The target was an MliC family protein from Altererythrobacter, possibly a single domain of it.

Target sequence: MKIVNLFALGVAASLASGCATTDGPGQVSYYDCGTFVLRVTNTGPETIALRREGRLLAELRQVPAASGARYEGEGYTFHSRGIEATYTGLTREAPHQCRRVDHLR

Starting minibinder sequence: GLIRRFKRRGEEIFDEYLRRSGSFDARFQRFRKQFIRLYRRLARAEDEEDEEEIEEIEEELEFLLDFLEYLAREAA

All structures and binding outcomes described here were predicted by computation, not measured.

The first candidate changed the binder from F to L at position 31, in helix 2, and from I to V at position 54, in helix 3. F31 had rested against target V37, whereas I54 had no persistent contact with the target. The pair was predicted to be beneficial and became the parent sequence. L31 lay against target loop residues T35 and F36, and V54 remained out of contact. The smaller leucine may have fitted this loop better, although the mutations were not tested separately.

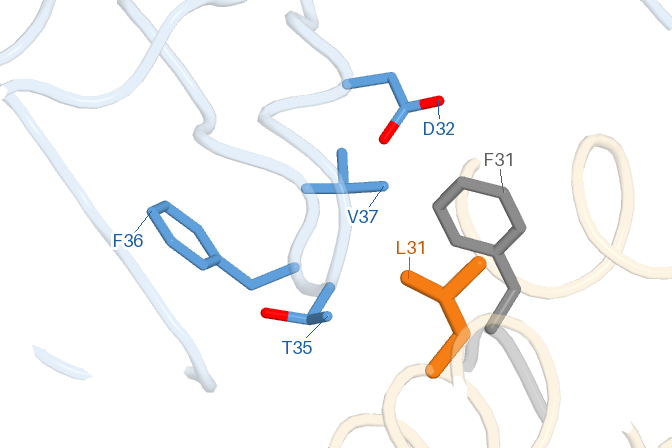
F to L at binder position 31 near target T35, F36 and V37, with the old side chain gray, the new one orange and target residues blue. Throughout, dashed lines are the polar contacts of just the one model drawn; the text goes by what most predictions agree on, which may be fewer bonds.

The next candidate combined R to G at position 41 (helix 2) with F to K at position 67 (helix 3). R41 had hydrogen-bonded to the backbone of target E53 and lain against target G54 and R55, while F67 had contacted target D32, V37 and V101. Binding was predicted to weaken greatly, and no reliable complex was obtained. Glycine can destabilize a helix and lysine is poorly suited to a largely nonpolar patch, so either could have been responsible.

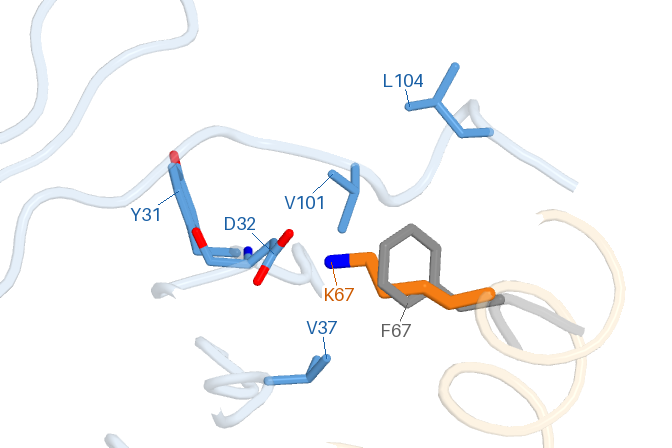
F to K at binder position 67, superposed on the parent complex, with target D32, V37, V101 and L104.

Two helix 3 glutamates were then replaced, E to Q at position 53 and E to A at position 59. Binder E53 had formed a salt bridge with target R51, and E59 had formed one with target R39 alongside a backbone hydrogen bond to target Y30. The combination was predicted to be neutral and was not retained. Q53 hydrogen-bonded to R51 and A59 kept the backbone bond, suggesting that neither charge was essential.

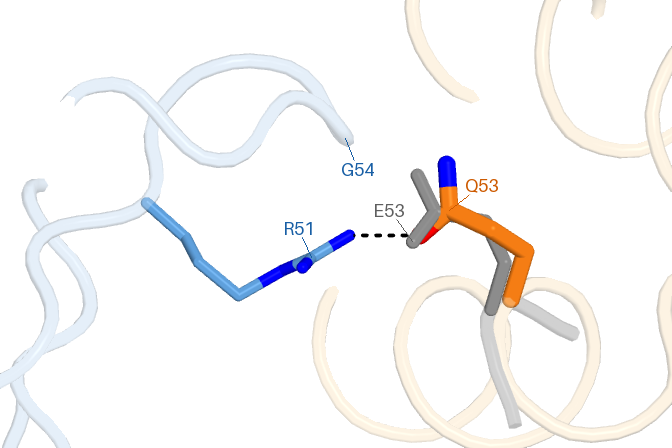
E to Q at binder position 53, with target R51 and G54.

L to V at position 31 was paired with E to Y at position 56, in helix 3. L31 had contacted target T35 and F36, and E56 had formed a salt bridge with target R39 while leaning on target R51. The result was a large predicted loss, with no dependable placement of the binder. The shorter, β-branched valine may have suited the helix poorly, or tyrosine may have been too bulky between the arginines.

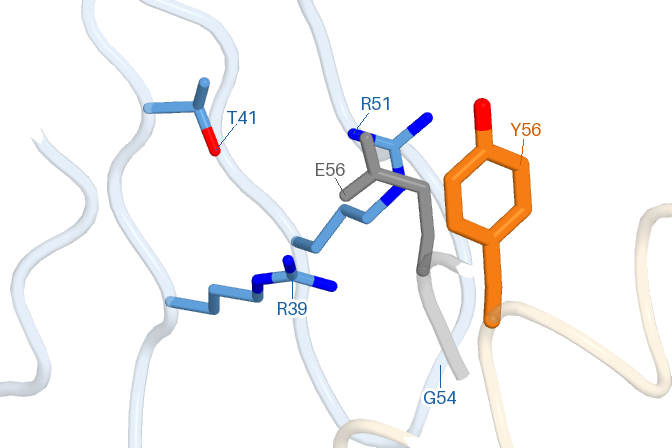
E to Y at binder position 56, with target R39, T41 and R51.

Another candidate reversed two charges, R to E at position 41 and E to K at position 59. R41 had bonded to the target E53 backbone close to the like charge of target R55, and E59 had paired with target R39. Affinity was expected to stay about the same, and the parent sequence was kept. E41 formed a salt bridge with R55, whereas K59 lay against the positively charged R39. Binder E60 gained contact with target R51 but lost its bond to the target E53 backbone. Favorable and unfavorable changes may have offset each other.

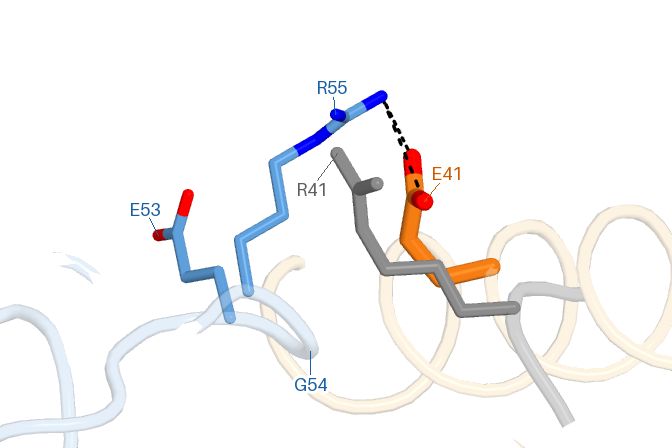
R to E at binder position 41, with target E53, G54 and R55.

E to R at position 53 and E to R at position 56 were introduced together. These glutamates had formed salt bridges with target R51 and R39, respectively. The mutations were predicted to be deleterious. Binder R53 had no lasting target contact and R56 sat against target R51, although binder R41 gained a salt bridge with target E53. Repulsion from the arginine-bearing target strands was a plausible cause.

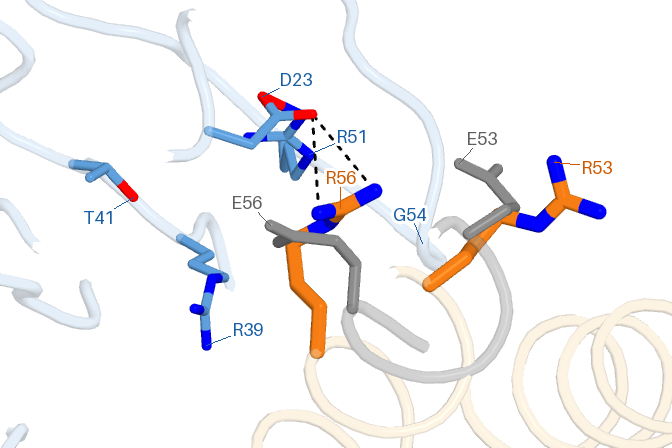
E to R at binder positions 53 and 56, with target D23, R39 and R51.

R to Y at position 27, in helix 2, was combined with E to Q at position 59. R27 had formed a salt bridge with target D32, and E59 with target R39. This candidate was expected to reduce affinity. The binder adopted a different placement, in which Y27 hydrogen-bonded to D32 and Q59 only grazed target G54. Because other replacements of E59 had been tolerated, loss of the R27 charge was the likelier explanation.

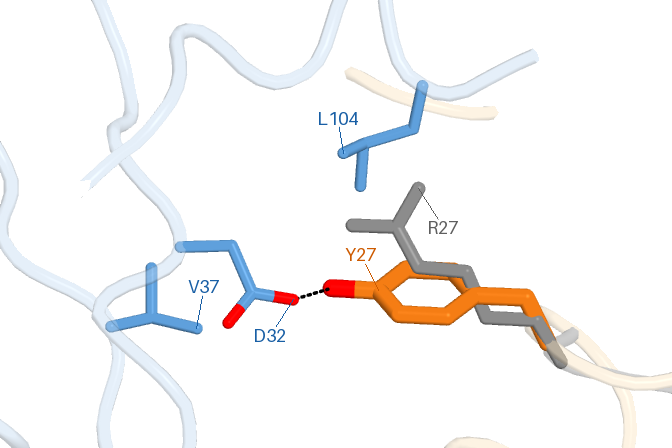
R to Y at binder position 27, with the parent binder superposed on the new complex and target D32, V37 and L104 shown.

The following candidate carried E to Q at position 56 and E to Y at position 60, both in helix 3. E56 had engaged target R39 and R51, while E60 had lain against R39 and hydrogen-bonded to the backbone of target E53 and G54. It was predicted to weaken binding severely, and the complex could not be modelled with confidence. A tyrosine ring probably could not reproduce the hold of a compact carboxylate on this loop, though its effect was not isolated.

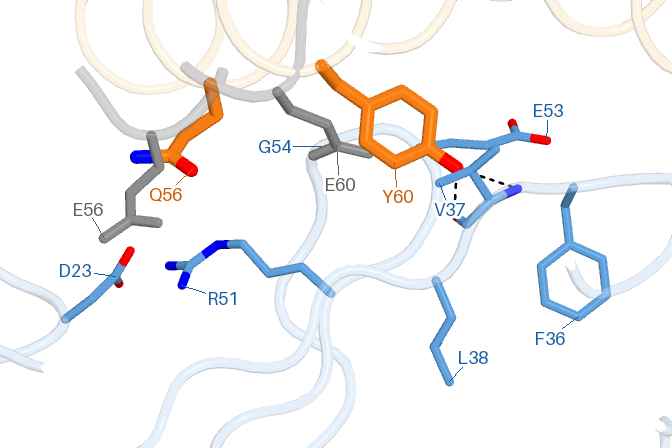
E to Q at binder position 56 and E to Y at position 60, with target V37, R51, E53 and G54.

In helix 2, Q to R at position 34 accompanied L to T at position 38. Q34 had contacted target F36 and E53 and hydrogen-bonded to the backbone of target V37, and binder L38 had rested on target E53. A large loss was predicted, without a reliable binding arrangement. Arginine may have crowded the interface, or threonine may have supported the helix less well than leucine.

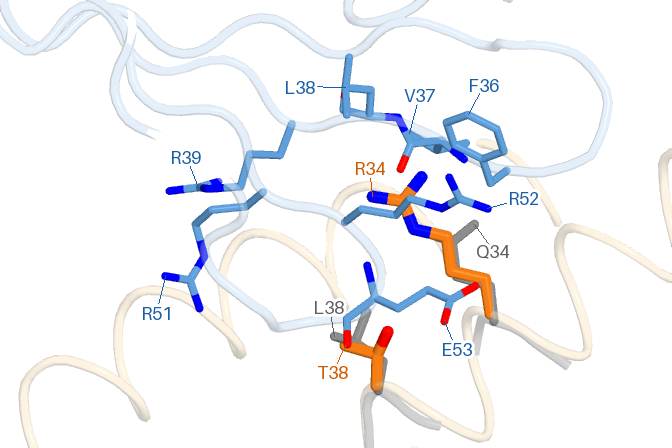
Q to R at binder position 34 and L to T at position 38, superposed on the parent complex, with target F36, V37 and E53.

Y to L at position 70 was tested alone. Y70, late in helix 3, had lain against target loop residue L104. The mutation was predicted to weaken binding. L70 still reached L104, but binder D66 lost contact with target R105 and binder F67 with target V101. The broader aromatic side chain appeared to help seat this end of the helix against the target's C-terminal segment.

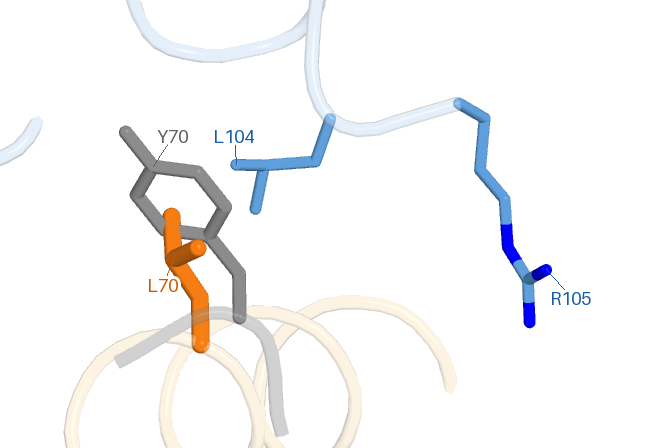
Y to L at binder position 70, with target L104 and R105.

R to H at position 41 was next combined with E to Q at position 56. R41 had contacted the target from E53 to R55, and E56 had formed a salt bridge with target R39. The effect was predicted to be neutral, so the parent sequence stood. H41 preserved the bond to the target E53 backbone and hydrogen-bonded to R55, while Q56 kept contact with target R51 without the salt bridge. Tolerance of Q56 here pointed to Y60 as the main problem in the earlier pairing.

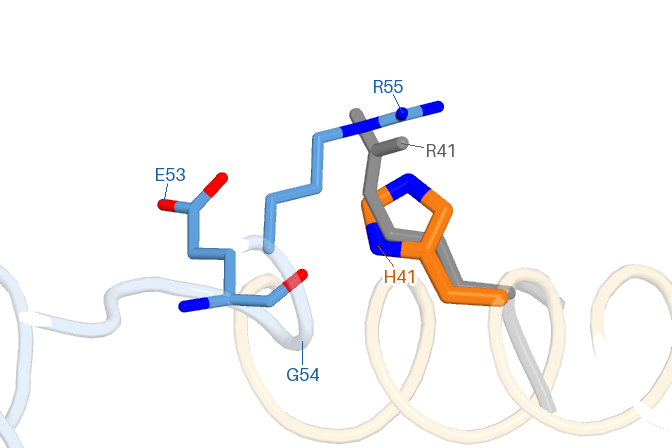
R to H at binder position 41, with target E53, G54 and R55.

One candidate carried only Q to S at position 34. The glutamine had touched target F36 and E53 and bonded to the backbone of target V37. This mutation was expected to enhance affinity greatly and was adopted into the parent sequence. S34 lay against target E53 and hydrogen-bonded to it. Binder I57 gained contact with target G54 and E59 lay against target R39, although E60 lost its bond to the target E53 backbone. The short polar side chain may have let the helices settle more snugly on the target.

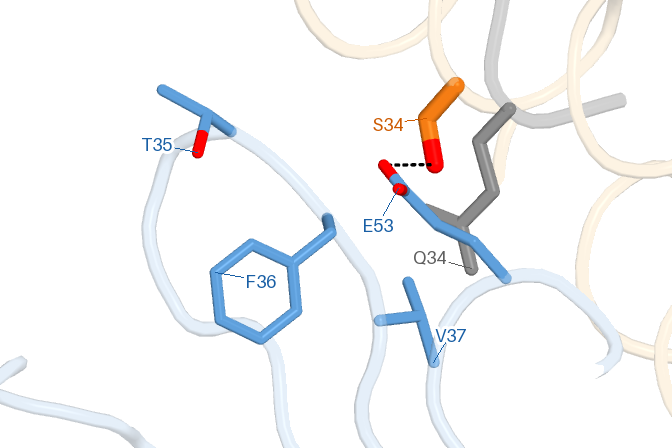
Q to S at binder position 34, with target F36, V37 and E53.

R to F at position 27 was then paired with E to F at position 60. R27 had formed a salt bridge with target D32. E60 had contacted target R39, formed a salt bridge with target R51 and bonded to the target G54 backbone. The pair was predicted to be strongly deleterious, and no credible complex emerged. Phenylalanine can form neither salt bridges nor conventional side-chain hydrogen bonds, which could have mattered at either site.

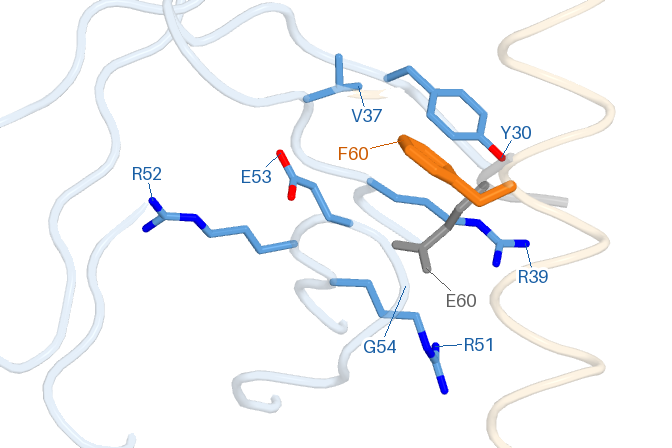
E to F at binder position 60, with target R39, R51, E53 and G54.

E to Y at position 60 was also examined with F to R at position 63, in helix 3. E60 had engaged target R39, R51 and G54, and F63 had nestled among target Y30, V37, V101, D102 and R105. Predicted affinity fell sharply, leaving the binder's position uncertain. Besides removing the carboxylate, the candidate put a charge where a ring had covered nonpolar surface, and both changes plausibly contributed.

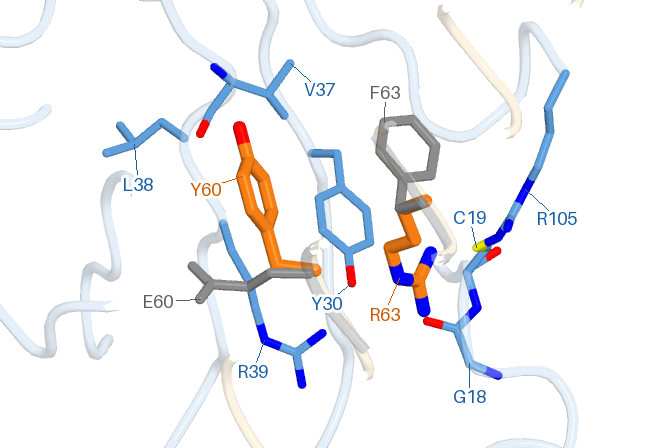
E to Y at binder position 60 and F to R at position 63, superposed on the parent complex, with target Y30, V37, R39 and R105.

L to A at position 38 was introduced by itself, shortening a side chain that had rested on target E53. The outcome was a large predicted loss, with no trustworthy model of the complex. Because no new contacts could be assigned, the cause was unclear.

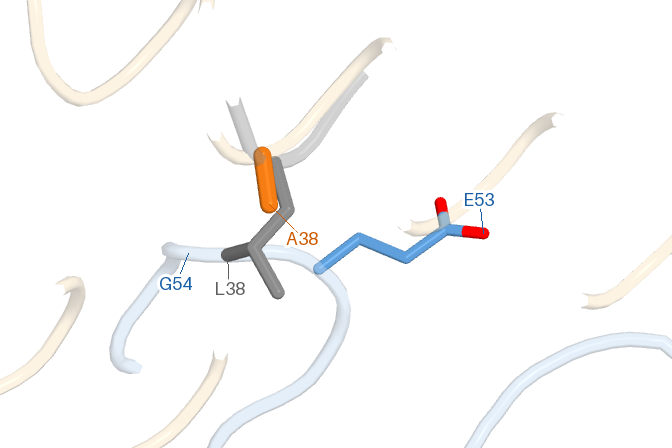
L to A at binder position 38, superposed on the parent complex, with target E53 and G54.

The same L to A at position 38 was combined with L to M at position 2, in helix 1. L38 had contacted target E53, whereas L2 had no stable target contact. This pair was predicted to strengthen binding and became the parent sequence. A38 still touched target E53, binder R27 gained contact with target G34, and E60 recovered its bond to the target E53 backbone, while binder E56, E59 and F63 lost some contacts. M2 stayed clear of the target, so the contacts did not explain why it reversed the outcome of A38 alone.

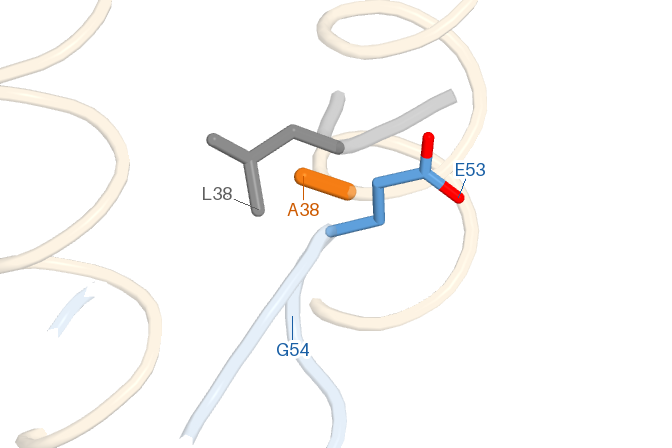
L to A at binder position 38, with target E53 and G54.

E to Q at position 60 was tested with F to M at position 63. E60 had formed a salt bridge with target R51 and bonded to the backbone of target E53 and G54, while F63 had contacted target Y30, V37, V101 and L104. The candidate was expected to reduce affinity markedly and gave no well-defined complex. Both mutations were fairly conservative, suggesting that the charge at 60, the ring at 63 or both were needed.

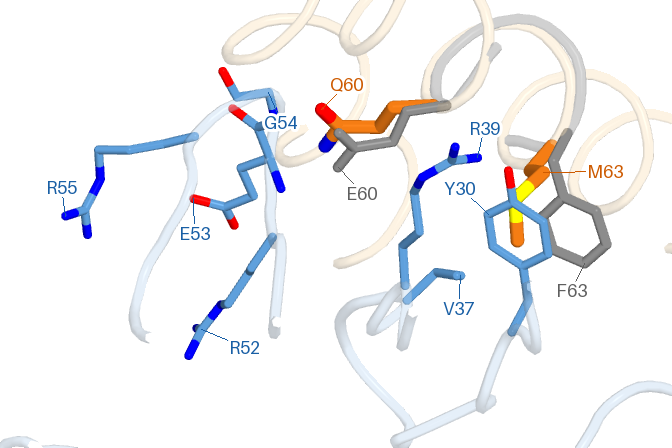
E to Q at binder position 60 and F to M at position 63, superposed on the parent complex, with target Y30, V37, R39, E53 and G54.

R to G at position 27 was combined with L to V at position 31. R27 had formed a salt bridge with target D32 and bonded to the backbone of target G34, and L31 had lain against target T35 and F36. The mutations were predicted to be highly deleterious, and the binder could not be placed reliably. Both shortened side chains facing this loop and introduced poorer helix formers, but their contributions could not be separated.

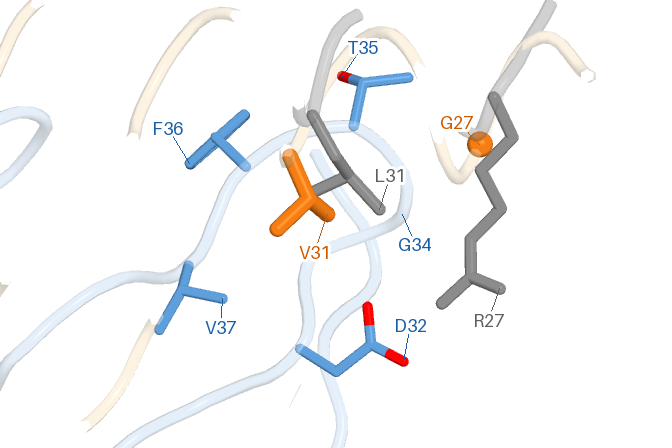
R to G at binder position 27 and L to V at position 31, superposed on the parent complex, with target D32, G34, T35 and F36.

The best design carried five mutations: L to M at position 2, F to L at position 31, Q to S at position 34, L to A at position 38 and I to V at position 54. Its interface was modelled with confidence, and it was predicted to bind far better than the starting design.

Final sequence: GMIRRFKRRGEEIFDEYLRRSGSFDARFQRLRKSFIRAYRRLARAEDEEDEEEVEEIEEELEFLLDFLEYLAREAA

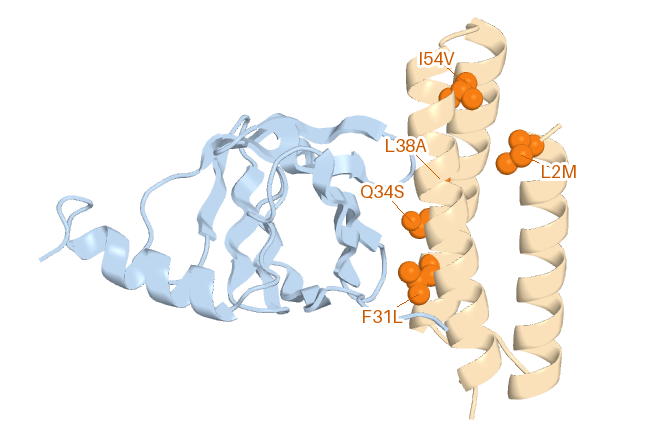
The final complex, with the target pale blue, the binder pale orange and side chains that differ from the start shown as orange spheres.

Overall, the predictions favored two helices bearing complementary polar and nonpolar groups. On binder helix 2, they favored arginine at 27 for target D32, leucine at 31 for target T35 and F36, and a small hydrogen-bonding residue at 34 for target E53, with serine giving the clearest predicted gain. Alanine at 38 was favored only alongside methionine at 2. On helix 3, they favored glutamate at 60 for target R51 and the E53–G54 backbone, and aromatic residues at 63, 67 and 70 over the surface formed by target Y30, V37, V101 and L104. Of these helix 3 positions, only 70 was tested alone.

Binder positions 41, 53, 56 and 59 were more permissive, each accepting a polar or small replacement in a neutral pair. The predictions disfavored arginines at 53 and 56 together, facing target R39 and R51. They also disfavored, always within paired mutations, glycine in helix 2, valine at 31, aromatic residues at 27, 56 or 60, and positive charges in place of the phenylalanines at 63 and 67.